Engineer: The target is an Imm6 family immunity protein from Bacillales: MDQFNNLSVDAKVVYLLSLSESIIPNISQSAGYKIAVESLEEAWKWVKFKNIEAHNLYLYLENMDEQDIMTYTQLEDDCDKEKVWICIGNALAYIIREAYHYEKKAIFLKKLRVLMMRQLKVL

The starting nanobody, numbered sequentially along its chain, is: QVQLVESGGGLVQAEGSLRLSCLVSGDTSFALGLGWYRQAPGKQREFVARIFIDDSKEYADSVRGRFTISKDNSKKTLYLQMGSLQPEDTAVYYCRLPGFPPYWGQGTQVTVSS

This is the structural model for those sequences.
Amino acid sequence: MDQFNNLSVDAKVVYLLSLSESIIPNISQSAGYKIAVESLEEAWKWVKFKNIEAHNLYLYLENMDEQDIMTYTQLEDDCDKEKVWICIGNALAYIIREAYHYEKKAIFLKKLRVLMMRQLKVL
Amino acid sequence: QVQLVESGGGLVQAEGSLRLSCLVSGDTSFALGLGWYRQAPGKQREFVARIFIDDSKEYADSVRGRFTISKDNSKKTLYLQMGSLQPEDTAVYYCRLPGFPPYWGQGTQVTVSS
Repeated sequence: MDQFNNLSVDAKVVYLLSLSESIIPNISQSAGYKIAVESLEEAWKWVKFKNIEAHNLYLYLENMDEQDIMTYTQLEDDCDKEKVWICIGNALAYIIREAYHYEKKAIFLKKLRVLMMRQLKVL
Repeated sequence: QVQLVESGGGLVQAEGSLRLSCLVSGDTSFALGLGWYRQAPGKQREFVARIFIDDSKEYADSVRGRFTISKDNSKKTLYLQMGSLQPEDTAVYYCRLPGFPPYWGQGTQVTVSS
């Protein structure tokens, strides 16, 4: 039975963030630890308040300055620590995808509301 | 598993145009941002352009205004329209998908003659 797939999106995000929090201390001495911690803090804000732009979450995964999780994963020379980076990176990637989906849905509902107001006319 | 297959490279005269394609196959649920990179002989691979899941785009300064990235989700294809090509654009062009590690295509050669 795949209990994860039966969770709501928000429950899945909370589950992945909780797992990431439990393993992140293993990379506390690695280059980029601060960026990893900050990425989880911003992802927690997103799931709780939906007030972080998906694109800003994406920049923790990769950015033009190469101060991002993908770069620090490639720089990690310890095999076990690299697995921690990969787990956190995959969790963040899932959350980013859901954040983009959330924004697209919100834009669609806003457009639908405008159309409905036009159809209601001035009564 | 994800596979990326580039096509559309070739020889073109300076100031010419070329369109590259990248066919993406496999599990695309992880496709947060698709991009083009290039590597000239003896140089490091460099970023060219990226398109995000919300269709926003990012370009290297060296190609801004000359290249256009786009995608067609129904065809699972990423495009790079290259205009005003110069000899400095000569490189192997790679399609890339973020991941751990990133997925890369085999590359397609673009050669711009003076």

Analyst: Every structure and binding effect here is inferred by computation rather than observed.

Engineer: The first mutant has L32I and P102D. Binder L32 in CDR1 rests against target Y58, A93, I96 and R97, and P102 in CDR3 against target M70. Does it gain or lose predicted affinity?

Analyst: Neither; it is about level, so the starting design remains the reference. I32 keeps those partners and adds target Y100, while D102 keeps M70 and hydrogen-bonds to target Q74. Isoleucine seems a fair hydrophobic substitute for leucine.

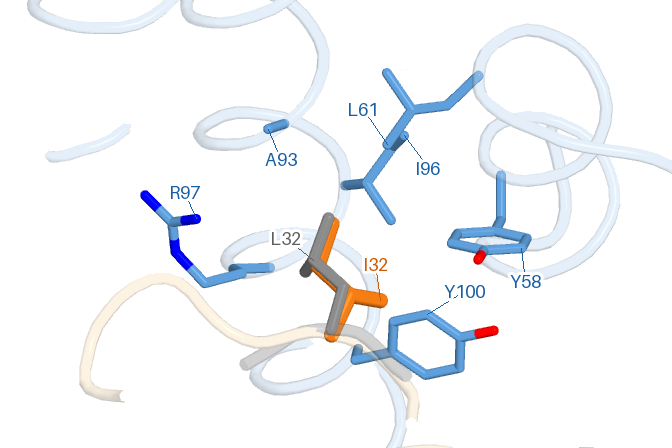
L32I, with the old side chain gray, the new one orange, and target residues including Y58, I96 and Y100 blue. Here and below, any dashes link polar atoms that lie close in one sampled model; the text counts only contacts that most of the models share.

Engineer: Next come F30W, L32P and F52W. F30 in CDR1 has no steady partner, and F52 in CDR2 touches target H55 and Y58. Is this a stronger predicted binder than the reference?

Analyst: No, far weaker, with no reliable bound arrangement. Proline may distort CDR1, or the tryptophans may crowd the site.

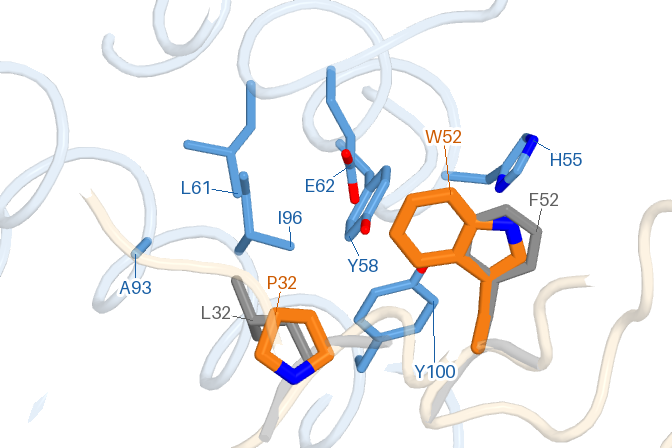
L32P and F52W overlaid on the reference pose, near target H55, Y58 and I96.

Engineer: Binder F100 in CDR3 sits among target L61, I69, M70, T73, I86 and G89. Can F100I be expected to benefit binding?

Analyst: No, it is predicted to be very detrimental. The nanobody cannot be placed with confidence. This largely hydrophobic pocket between helices probably needs a flat ring that reaches further than isoleucine.

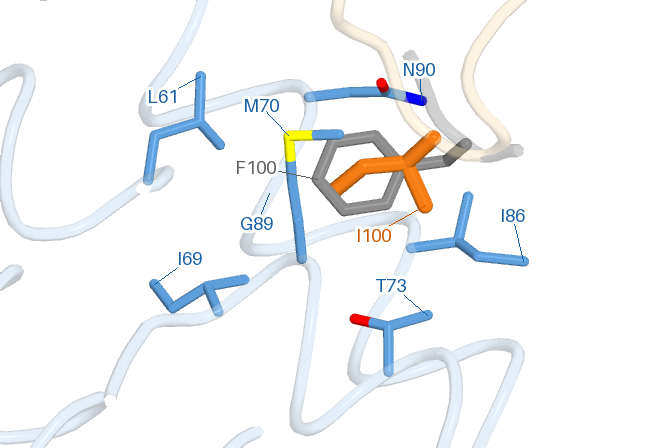
F100I among target L61, M70 and I86.

Engineer: Are F30S and L32D, changing the unengaged phenylalanine and the leucine on target Y58 and I96, predicted to strengthen or weaken binding?

Analyst: To weaken it. S30 grazes target A93 and R97, while D32 trades leucine's partners for target Y100. A carboxylate likely suits that nonpolar patch poorly, though its effect isn't isolated.

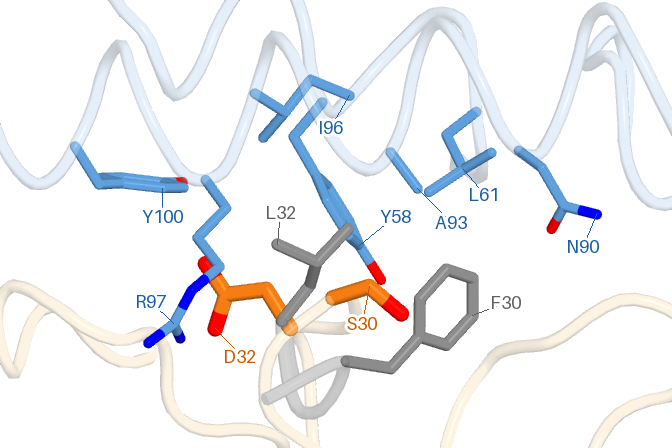
L32D and F30S near target A93, R97 and Y100.

Engineer: Take L32F, R50L and P98A. R50 in CDR2 forms a salt bridge with target E62, and P98 in CDR3 touches target E62 and M70. Does predicted affinity rise or fall?

Analyst: It falls sharply. F32 adds target L61 and Y100, but L50 lies on target Y58 without the bridge, and A98 has no steady partner. Those losses may outweigh the extra packing.

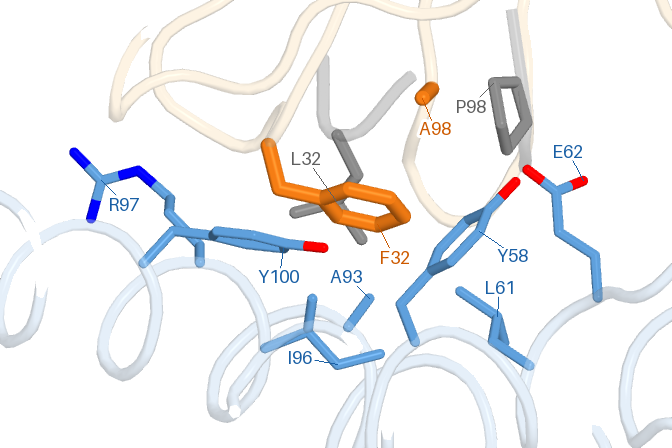
L32F and P98A near target Y58, L61 and E62.

Engineer: R50E and P98F replace the same two neighbors of target E62. Is this mutant modelled as stronger?

Analyst: No, much weaker. It docks differently, with E50 forming a salt bridge to target K111 and F98 against target E62, K111 and L115. Repulsion between E50 and target E62 may encourage the shift.

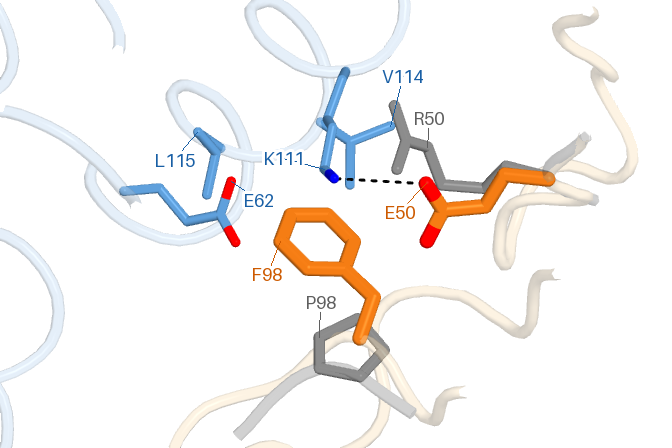
P98F and R50E near target E62, K111 and L115, with the reference overlaid on the mutant's pose.

Engineer: Should F52I with F100N help, replacing the rings beside target H55 and in the pocket?

Analyst: No, the predicted harm is large. I52 touches target Y58 and Y100, and N100 retains only target T73. A small polar amide probably leaves the pocket unfilled.

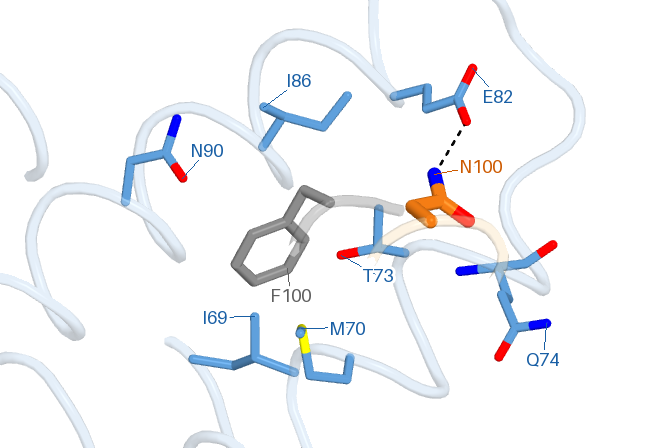
F100N near target M70, T73 and I86.

Engineer: G33 in CDR1 just brushes target Y58. Would G33N, with F100E in the pocket, strengthen or weaken binding?

Analyst: The pair is predicted to weaken it greatly, and no dependable complex emerges. Burying a charge among hydrophobic residues is a plausible cause.

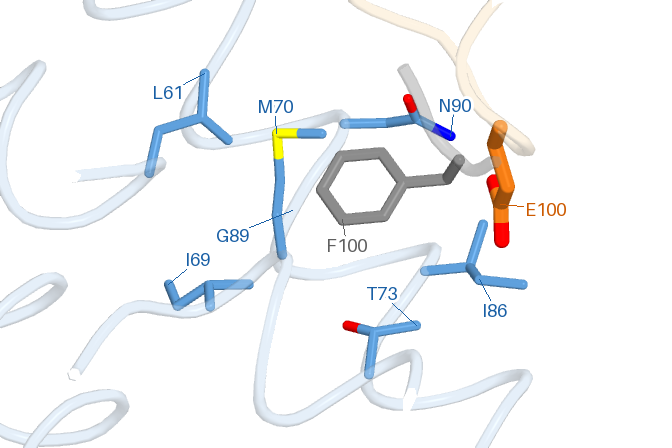
F100E overlaid on the reference pose, near target L61, M70 and I86.

Engineer: Tell me whether P98V alone, at the proline touching target E62 and M70, gains or loses affinity.

Analyst: It gains predicted affinity and becomes the reference. V98 lies against target Y58, which now also hydrogen-bonds with binder R50. Binder F52 reaches target Y100 and binder I53 reaches target R97, though contacts with target A93 and I69 lapse. Removing the rigid proline may let the loops settle better.

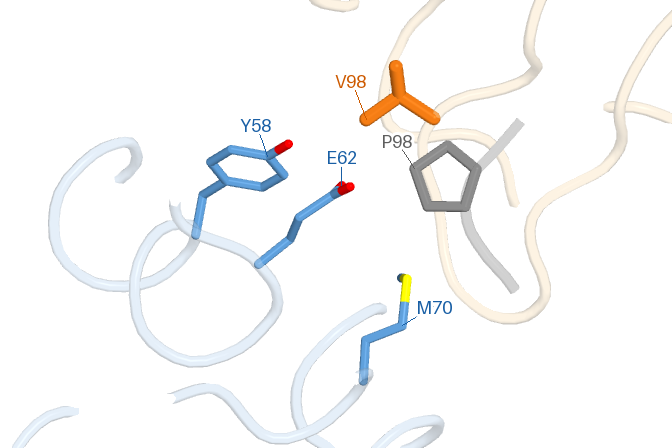
P98V beside target Y58, E62 and M70.

Engineer: Now S29E, F30Q and F100H. In CDR1, S29 makes a backbone hydrogen bond to target R97, which F30 grazes, while F100 fills the pocket. Is this stronger than the new reference?

Analyst: No, it is computed to be far weaker. Without a trustworthy pose, the contacts cannot say which mutation is responsible.

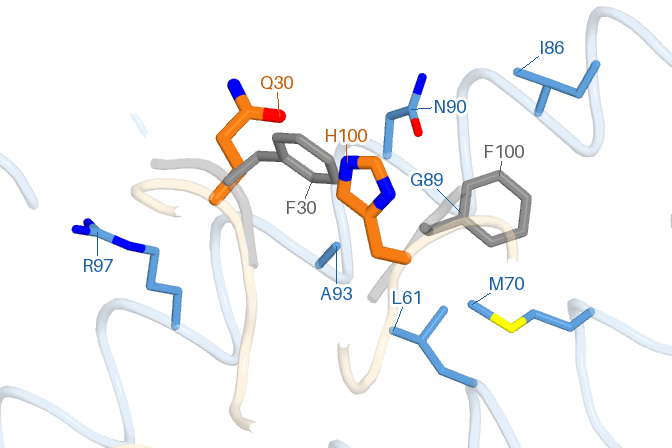
F100H and F30Q near target M70, N90 and R97.

Engineer: Binder E58 in CDR2 only skims target H55. Can E58F be regarded as beneficial?

Analyst: No, it is modelled as highly detrimental, with no convincing placement on the target. So faint an original contact doesn't explain this.

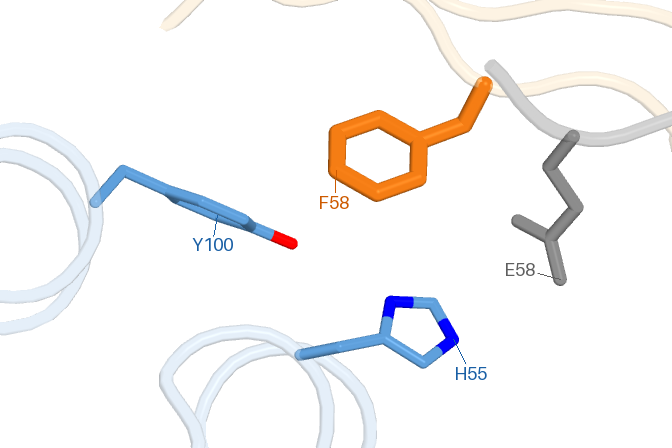
E58F near target H55 and Y100.

Engineer: R50 now lies on and hydrogen-bonds to target Y58, and I53 in CDR2 touches target R97, Y100 and H101. Are R50Q and I53L, with F100L in the pocket, predicted to strengthen or weaken binding?

Analyst: To weaken it considerably. Q50 hardly reaches target Y58, L53 loses H101, and L100 keeps only target L61, M70 and G89. Thinner packing at any of these sites could contribute.

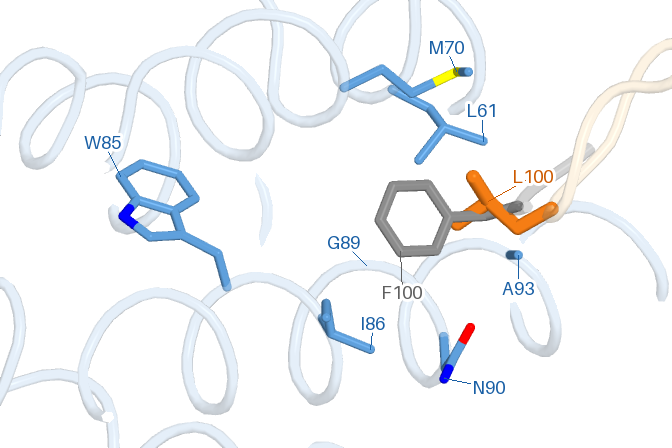
F100L among target L61, M70 and G89.

Engineer: L32 currently touches target Y58, I96 and R97. Does L32A gain or lose affinity?

Analyst: It loses a great deal of predicted affinity, and its position becomes uncertain. A methyl group is probably too short to cover that patch.

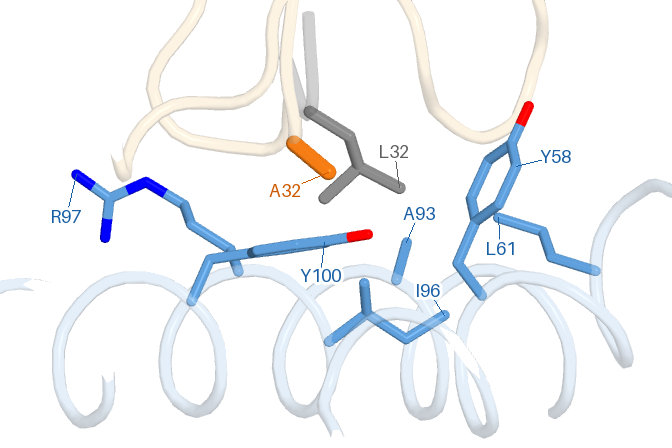
L32A near target Y58, I96 and R97.

Engineer: F100 currently meets target L61, M70, T73, I86, G89 and N90. Does F100H alone make a stronger binder?

Analyst: No, a weaker one in the prediction. H100 loses target T73 but stays in the pocket and hydrogen-bonds to N90. Its flat ring may explain why the setback is milder than with isoleucine, and its polarity why it trails phenylalanine.

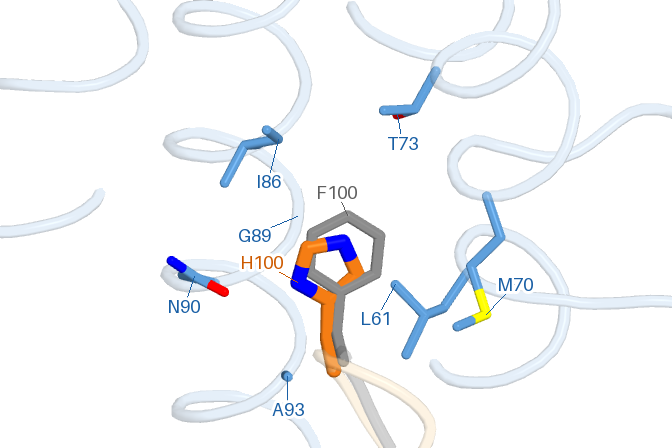
F100H among target L61, I86 and N90.

Engineer: D54 in CDR2 touches target Y100 near the like-charged target E103, and G99 in CDR3 brushes target L61 and M70. Are D54G and G99S beneficial in combination with L32A?

Analyst: No, predicted binding suffers badly. A32 touches only target Y100, G54 grazes it, and S99 skims target M70. Binder R50 regains its bridge to target E62, but that apparently cannot offset the lost packing.

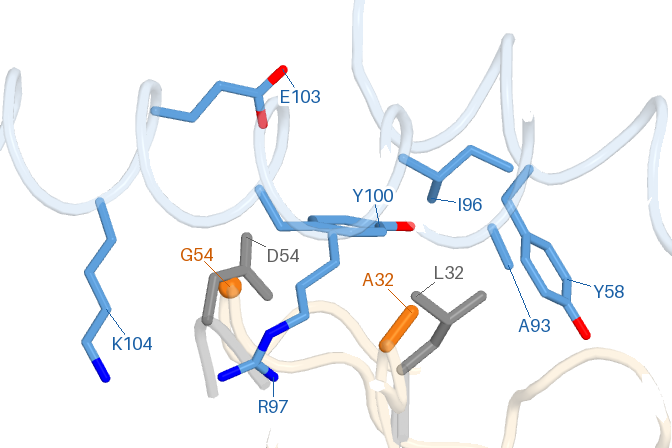
L32A and D54G near target I96, Y100 and E103.

Engineer: Consider S29N, F30E and G33V. S29 and F30 lie by target R97, while G33 now has no steady partner. Is binding predicted to strengthen or weaken?

Analyst: To strengthen, so all three join P98V in the reference. E30 forms a salt bridge with target R97 and a hydrogen bond to target H101, which N29 grazes. V33 rests on target Y58, and binder R50 moves from there to target E62. Charge pairing and added packing may both help, but neither is isolated.

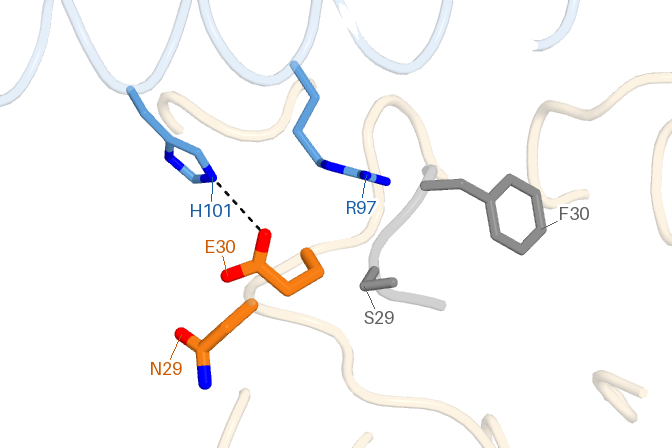
F30E and S29N near target R97 and H101, with the earlier binder overlaid on the mutant's pose.

Engineer: D54 still touches target Y100, and S56 in CDR2 has no lasting contact. Does the mutant with D54N and S56R gain or lose affinity?

Analyst: It gains computed affinity, and both mutations carry forward. N54 keeps target Y100, while R56 lies against target H55 and hydrogen-bonds to it. Arginine's reach may help, as may removing a negative charge near target E103.

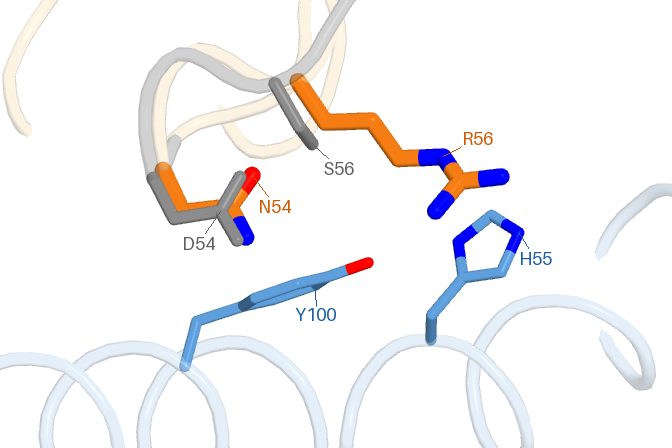
D54N and S56R beside target Y100 and H55.

Engineer: V98 now only brushes target Y58, E62 and M70, and F100 remains in its pocket. Is V98M with F100N stronger than this reference?

Analyst: No, it is predicted to be far weaker. M98 settles against target Y58, L61, E62 and M70, but N100 touches only target T73. Binder L32 also loses target Y58, and R50 its bridge. Methionine apparently cannot make up for the missing ring.

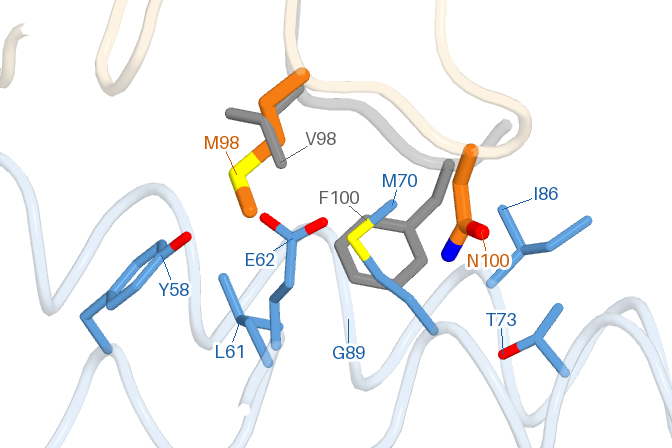
F100N and V98M near target L61, M70 and T73.

Engineer: R50 pairs with target E62, and binder E58 skims target H55. Can R50Y with E58D be expected to help?

Analyst: No, the pair is computed to be very harmful. Y50 touches and hydrogen-bonds to target E62, while D58 still skims H55. Losing the charge pair may matter, but position 58 has already proved sensitive by itself.

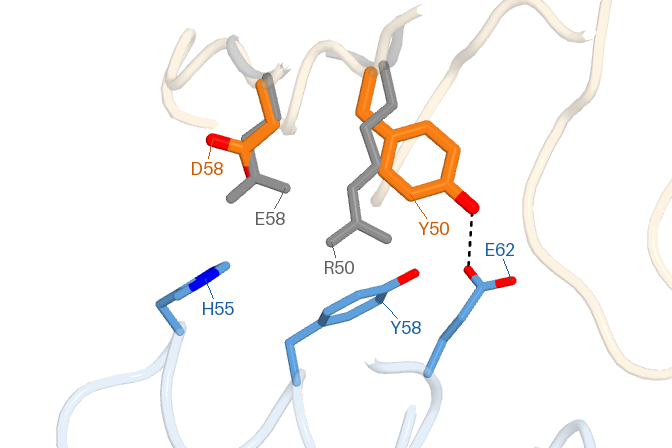
R50Y and E58D near target H55, Y58 and E62.

Engineer: Which design is best overall?

Analyst: The one carrying S29N, F30E, G33V, D54N, S56R and P98V. It is predicted to bind far better than the start, with a confidently modelled interface: QVQLVESGGGLVQAEGSLRLSCLVSGDTNEALVLGWYRQAPGKQREFVARIFINDRKEYADSVRGRFTISKDNSKKTLYLQMGSLQPEDTAVYYCRLVGFPPYWGQGTQVTVSS

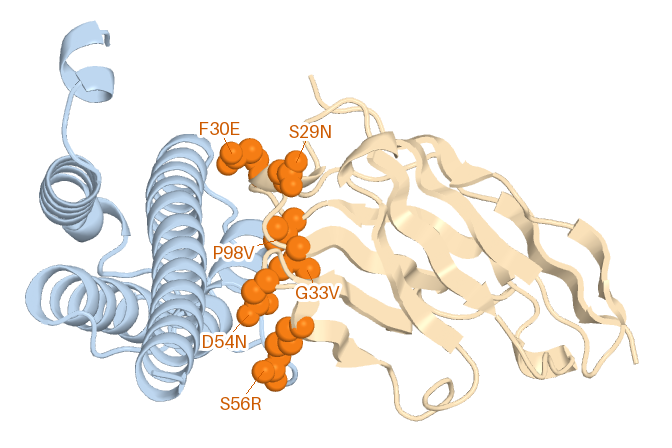
The final complex, with the target pale blue, the binder pale orange and side chains that differ from the start as orange spheres.

Engineer: What does this target want from a binder?

Analyst: The predictions favor two hydrophobic anchors: phenylalanine at binder position 100, in the pocket around target L61, M70 and I86, and leucine or perhaps isoleucine at 32, against target Y58, I96 and R97. Around them, binder R50 and R96 pair with target E62, F52 covers target H55 and Y58, and I53 meets target R97 and Y100. Valine is preferred to proline at 98.

N29, E30 and V33 are favored as a group, as are N54 and R56. V33 adds packing on target Y58 and R56 reaches target H55, but E30 holds target R97 only through a backbone hydrogen bond in the final model, so its salt bridge is uncertain.

The predictions argue against replacing F100, shrinking L32 to alanine or putting phenylalanine at binder 58. Combinations that remove R50, or place proline or aspartate at 32, also fare poorly.